Shaping a nanobody against a sugar transporter subunit

How does a protein grip a surface where water-loving carboxylates sit among small hydrophobic side chains and glycines that offer little but backbone? That was the problem posed by a site on the PTS glucose/sucrose transporter subunit IIB from Streptomycetaceae.

The target sequence was: MASKAEKIVAGLGGLDNIEEVEGCITRLRTEVVDPSLVDEAALKAAGAHGVVKMGTAIQVVIGTDADPIAAEIEDLM

The starting nanobody was: QVQLVETGGGLVQPGGSLRLSCTASGFSFSLYIMNWVRQAPGKGLEWLSRIGPGGGGIKYADSVKGRFTISRDNAKNTLYLQMNSLQPDDTAVYFCARGVARDEGDLGGFKSWGQGTQVTVSS

Predicted structure:
Amino acid sequence: MASKAEKIVAGLGGLDNIEEVEGCITRLRTEVVDPSLVDEAALKAAGAHGVVKMGTAIQVVIGTDADPIAAEIEDLM
Amino acid sequence: QVQLVETGGGLVQPGGSLRLSCTASGFSFSLYIMNWVRQAPGKGLEWLSRIGPGGGGIKYADSVKGRFTISRDNAKNTLYLQMNSLQPDDTAVYFCARGVARDEGDLGGFKSWGQGTQVTVSS
């Protein structure tokens, strides 16, 4: 069964689509290569409360586990 | 090490069908976008299709839209290309590749490629 971090990676379009990821309190702040690969429904199914797209900057509101999730994603990269 | 191995190529008559497979190893296949690319004799690389990690985000080049279908089976670490209504212009070496193209003609971001499988469409 895929972890929460892995489900979020898939919703962001996979590891090759993620350029940067950083935890910021309750949000993952990410930079992606192609925002059309971001699947908001998959991110919400993975536990995101909201998704904000501003060009290639994607913020995922996930809750207080943002820092450990970001660390897990960085370890996958 | 990352490996991608294409199979399923061969000789078919115009109007025929083939199904290509690409078996992946050495990386977490389910966390990556996958692509099909081809190279016709004496021509450059032509991107054909992509599929996202969960099976969504599918796109096709106009030259194959409606005739080719990309799919994946993450449990088998395998990418597929179903090719229908094949014509002589589809003759090429077909590659699977891992990566995200920044624009349609730029495949420089693809980091991992298979060895290719030959598809020949001829009477």

Every structure and binding outcome here came from computation, not measurement. Residues were numbered sequentially along each chain, without an antibody numbering scheme. Each round made one or more swaps in the template, meaning the best nanobody so far.

The first round, L31F in CDR1, was computed to be strongly unfavorable. The leucine had rested against the target's E6, V9 and L15, with a backbone-to-backbone hydrogen bond to L15. Phenylalanine gave no reliably placed complex, so crowding by the ring was only a possibility.

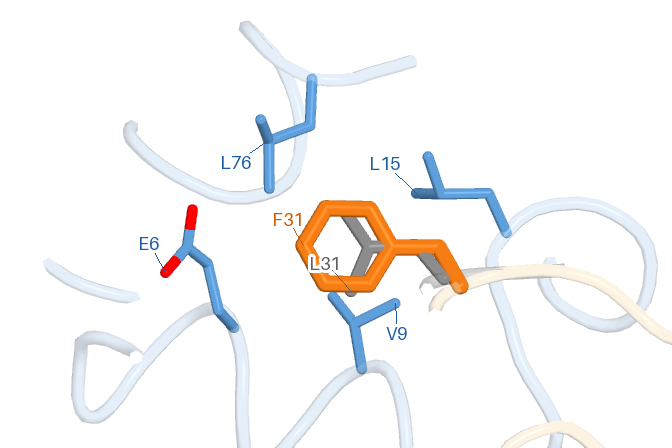
L31F beside target E6, V9, L15 and L76, with the old side chain gray, the new one orange and the target's residues blue. Only one of the repeated predictions is pictured each time, with dashes for its possible hydrogen bonds; only those that persist from model to model count as bonds in the text.

L31I came next and was computed to be unfavorable. Isoleucine kept the same target neighbors and the backbone hydrogen bond, so the contacts did not explain the loss. Branching closer to the backbone may have fitted less well.

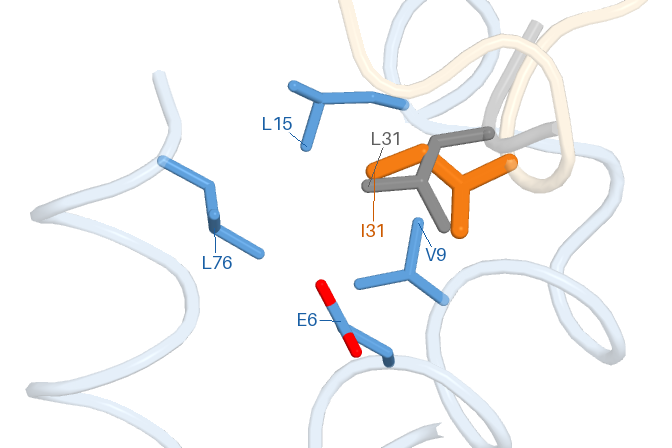
L31I beside target E6, V9, L15 and L76.

In CDR2, P53R was computed to be highly unfavorable. Proline had lain against the target's A10 and G13, and the variant found no dependable binding position. A long, charged side chain plausibly suited such a close approach poorly.

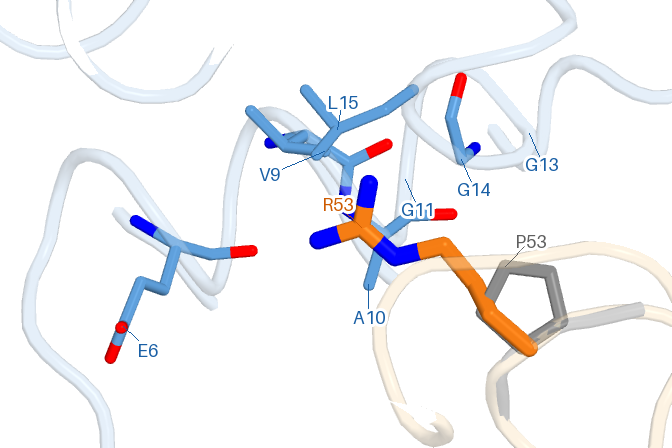
P53R, laid onto the template's pose, with target A10, G13 and their neighbors.

For L31V, the computed outcome was strongly unfavorable, and the complex could not be modelled with confidence. Valine, shorter than leucine and branched like isoleucine, may have failed to cover the target's V9 and L15. Hydrophobicity alone seemed insufficient here.

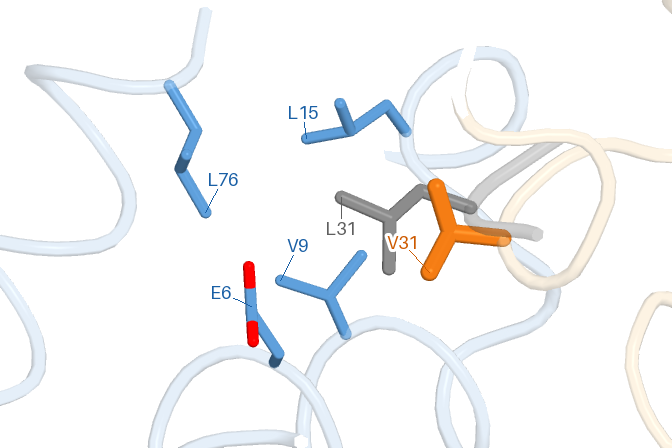
L31V beside target E6, V9, L15 and L76.

V100M, in CDR3, was computed to be roughly neutral. Valine had touched the target's D16, N17, V33 and L37, of which methionine kept N17 and V33. The salt bridges from binder R98 to target D16 and binder R102 to target E19 disappeared, while binder P53 gained contact with target G14. Why those losses cost so little was unclear, and the template kept valine.

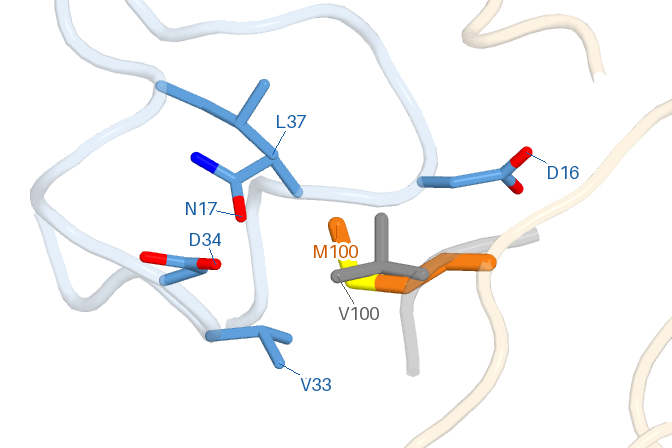
V100M among target D16, N17, V33, D34 and L37.

The R98Y swap was computed to be unfavorable. Arginine had paired with the target's D16, whereas tyrosine made no lasting contact. Binder K111 came against D16, but binder V100 lost target N17 and L37, and binder R102 lost its bridge to target E19. Removing the charge pair seemed to unsettle the wider loop.

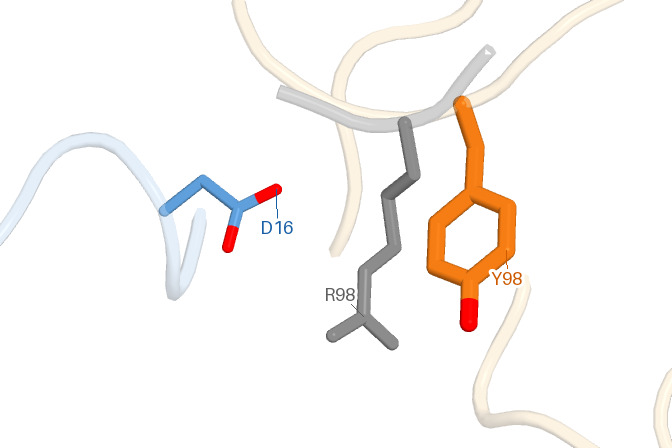
R98Y beside target D16.

With V100I, the computed result was essentially unchanged. Isoleucine retained the target's D16, N17 and V33 but lost L37, and binder R98 lost its salt bridge. The extra carbon brought no evident benefit, and the starting nanobody remained the template.

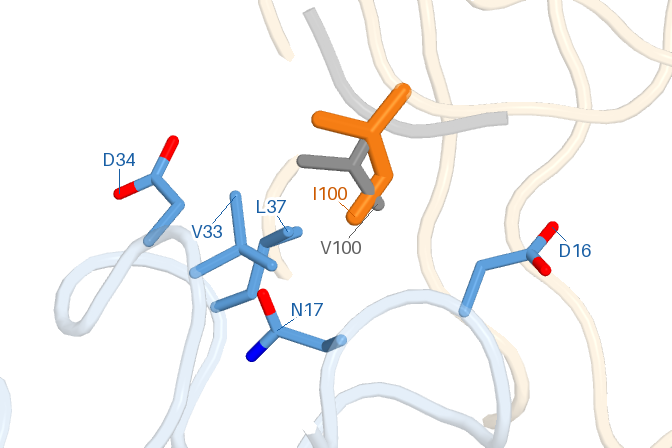
V100I among target D16, N17, V33, D34 and L37.

In CDR2, G57P was computed to be strongly favorable. Glycine had only grazed the target's L37, while the proline ring settled against it. Proline probably added hydrophobic contact, and its restricted backbone may have lowered the cost of ordering the loop. This variant became the template.

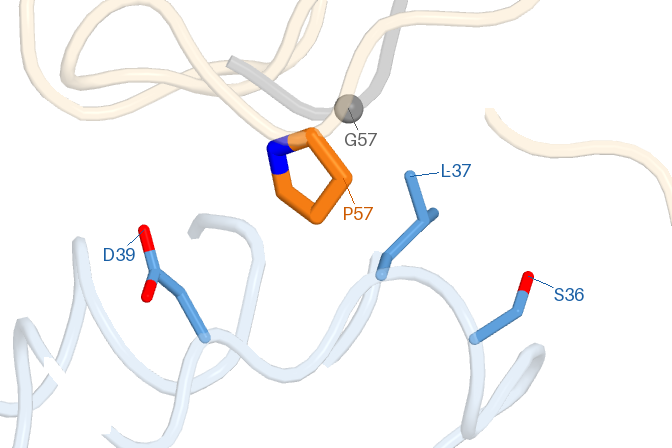
G57P beside target S36, L37 and D39.

G99S and R102Y, made together in CDR3, were computed to be highly unfavorable. The glycine had brushed the target's D16, and the arginine had paired with its E19. No trustworthy complex emerged. Losing the positive charge was a plausible cause, but the two swaps could not be separated.

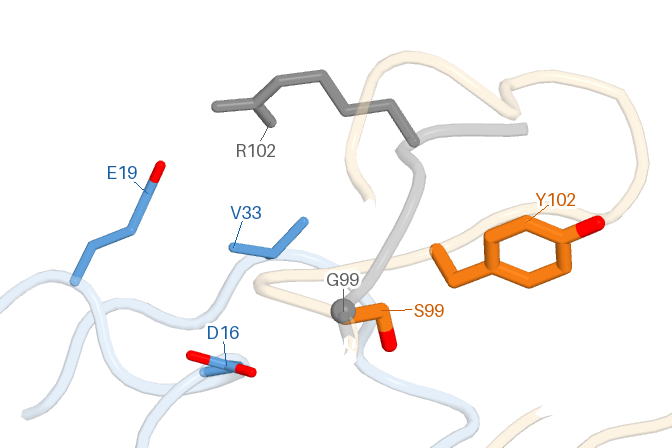
G99S and R102Y, laid onto the template's pose, with target D16, E19 and V33.

The next round combined L31F with R102P and was computed to be strongly unfavorable. Phenylalanine kept the backbone hydrogen bond but lost the target's V9, while proline gave up the bridge to target E19 and found no stable partner. Binder I33 gained contact with target G13, evidently too little to compensate. Either swap could have contributed.

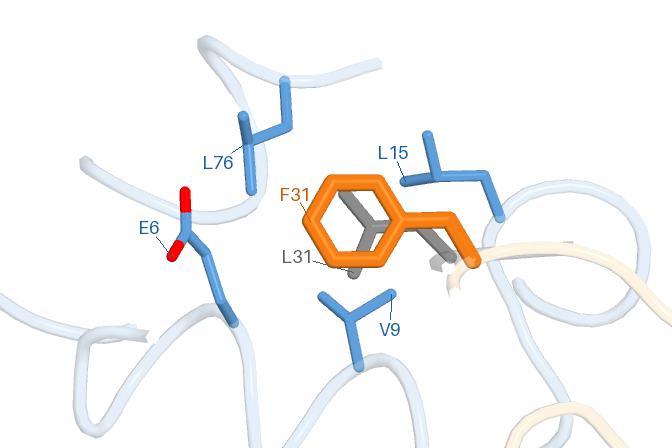
L31F beside target E6, V9, L15 and L76.

Pairing R50N in CDR2 with V100Y gave a highly unfavorable computed result. The arginine had formed a salt bridge with the target's D34, hydrogen-bonded to S36 and leaned on L37, whereas asparagine scarcely reached L37. The tyrosine met target V33, D34 and L37 and hydrogen-bonded to D34, which also paired with binder K59. These gains apparently could not offset the losses, which included the salt bridge of binder R98.

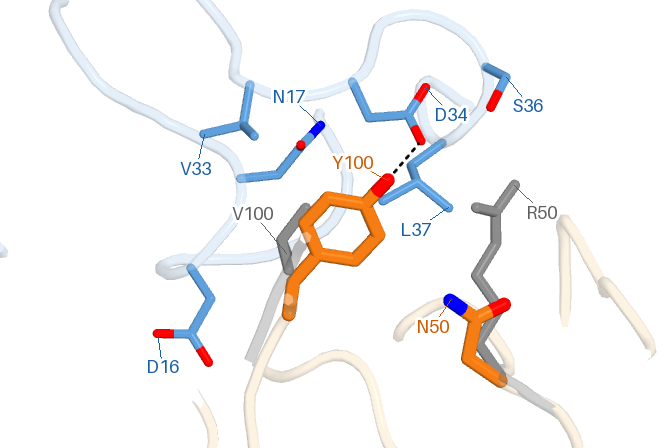
R50N and V100Y among target D16, N17, V33, D34, S36 and L37.

G54T in CDR2 and D103S in CDR3 were together computed to be favorable. Neither original residue had held a persistent contact. Threonine now hydrogen-bonded to the target's D39, while serine remained unengaged. A hydroxyl donating to a carboxylate was the likelier explanation, though neither swap was tested alone. Both entered the template.

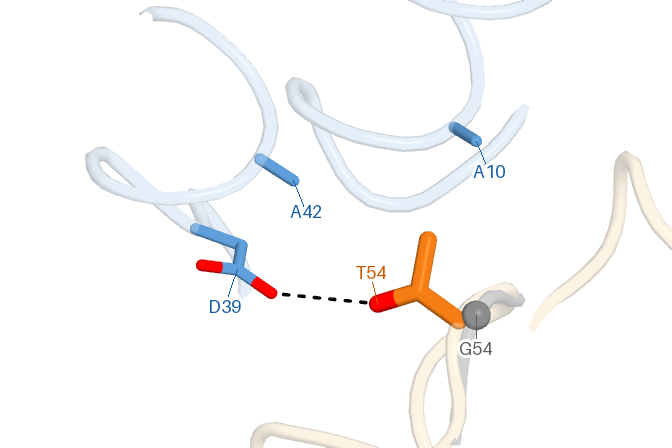
G54T beside target A10, D39 and A42.

For R50Y with P53N, the computed outcome was strongly unfavorable. Tyrosine stayed against the target's L37 but lost the polar links to D34 and S36. Asparagine kept target A10 but lost G13, and the hydrogen bond from binder T54 to target D39 disappeared. The damage spread across CDR2 and could not be assigned to one swap.

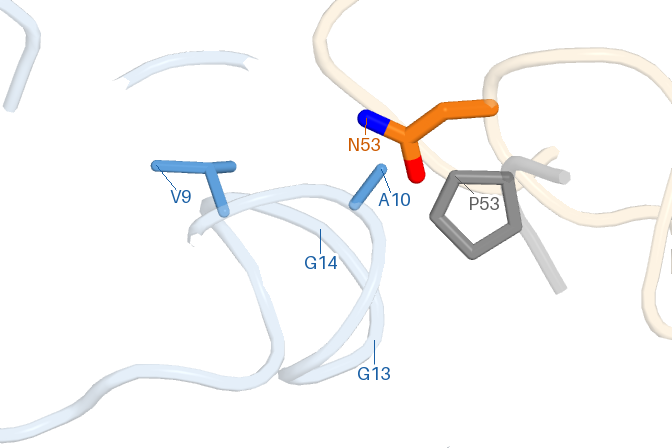
P53N beside target V9, A10, G13 and G14.

R102F was computed to be unfavorable. Phenylalanine preserved the arginine's contact with the target's V33 but could not pair with E19. This single swap suggested that the charge mattered in its own right, beyond the hydrocarbon stem that carried it.

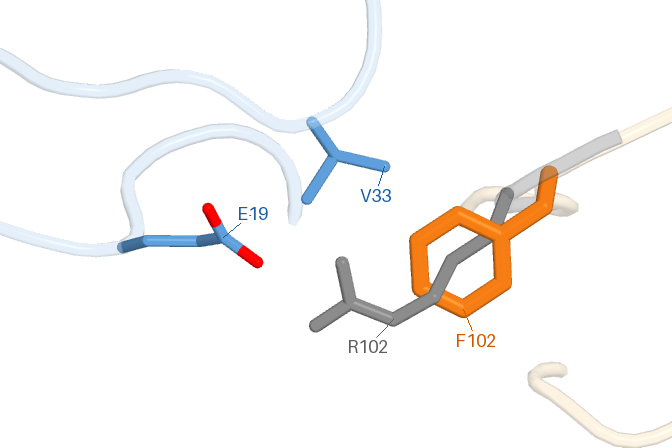
R102F beside target E19 and V33.

A round joining G99Y and V100S was computed to be highly unfavorable. Tyrosine, like glycine, merely skimmed the target's D16. Serine did the same, surrendering valine's contacts with target N17, V33 and L37, and binder R98 lost its salt bridge. New contacts formed from binder T54, A101 and R102 to target A42, V33 and the L15 backbone, respectively. Lost hydrophobic cover may have outweighed them, though replacing the glycine could also have strained the loop.

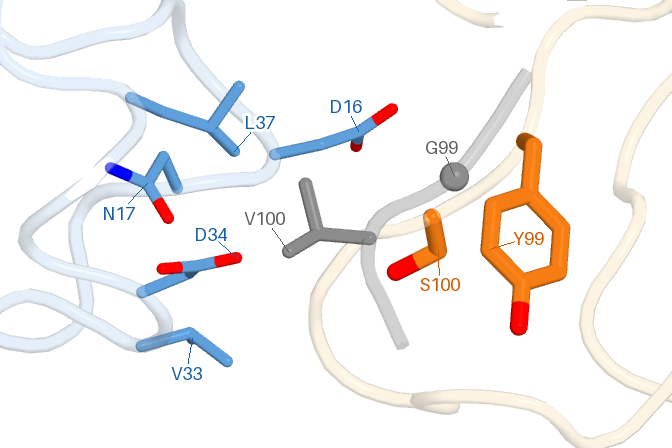
G99Y and V100S among target D16, N17, V33, D34 and L37.

In CDR1, I33T was computed to be favorable. Isoleucine had rested on the target's L37, and threonine kept that contact while adding a hydrogen bond to the backbone of target G13. Its mix of methyl and hydroxyl seemed to suit a spot where a leucine adjoined accessible backbone. The swap was carried forward.

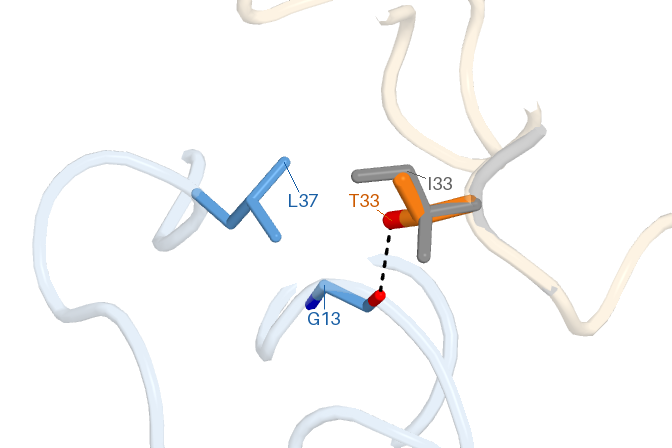
I33T beside target G13 and L37.

P53M together with A101D was computed to be strongly unfavorable. Methionine kept the target's A10 and exchanged G13 for V9 and G14. Meanwhile binder L31 lost target V9, and binder T54 lost target A10 and its hydrogen bond to D39. Alanine had lightly touched target V33 and D34, and aspartate brushed only V33. Methionine may have displaced its neighbors, or the new carboxylate may have been repelled by target D34.

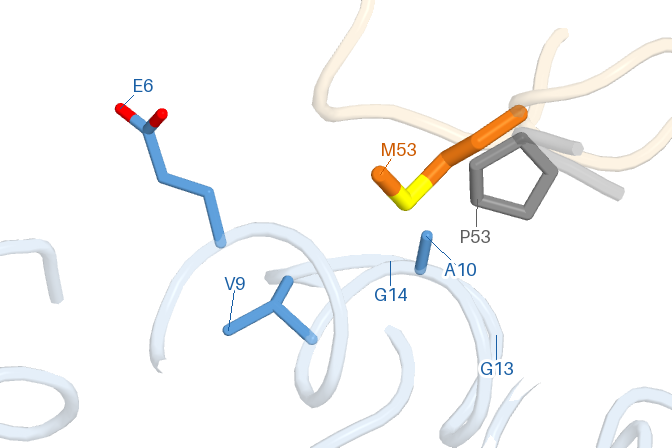
P53M beside target E6, V9, A10, G13 and G14.

The best design overall carried I33T, G54T, G57P and D103S. It was computed to be far more favorable than the start, with a confidently predicted interface.

Its sequence was: QVQLVETGGGLVQPGGSLRLSCTASGFSFSLYTMNWVRQAPGKGLEWLSRIGPTGGPIKYADSVKGRFTISRDNAKNTLYLQMNSLQPDDTAVYFCARGVARSEGDLGGFKSWGQGTQVTVSS

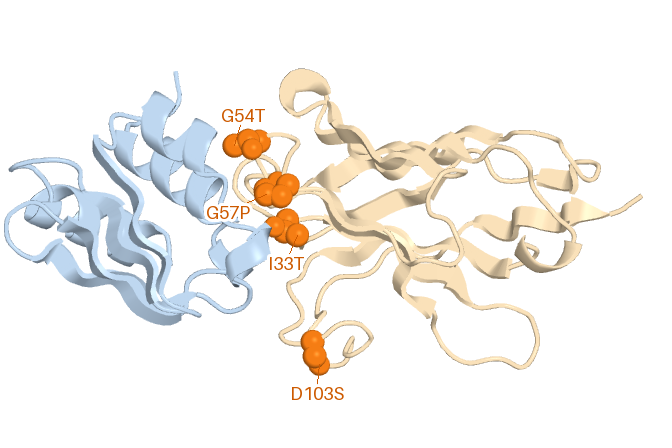
The final complex, with the target pale blue, the binder pale orange and the side chains that differ from the start as orange spheres.

The predictions favored a binder that met the target's acids with polar partners and its hydrophobic residues with closely fitting side chains. Binder R50, R98 and R102 paired with target D34, D16 and E19, respectively. In CDR1, leucine was preferred at position 31, covering target V9 and L15, beside the untested Y32 on target L15 and D16. Binder position 100 suited a medium-sized hydrophobic residue against target V33, with valine, isoleucine and methionine about equal. Prolines at binder positions 53 and 57 supplied compact contact with target A10 and L37, while threonines at 33 and 54 offered hydrogen bonds to the target's G13 backbone and D39.

The predictions argued against reshaping binder L31, putting arginine at 53, or trading R98 or R102 for an aromatic ring. Less certainly, because the swaps came in pairs, they also disfavored replacing binder R50 or G99, other substitutes for P53, serine or tyrosine at 100, and an acid at 101. What they favored was keeping the charge pairs and adding small side chains matched to the nearby surface.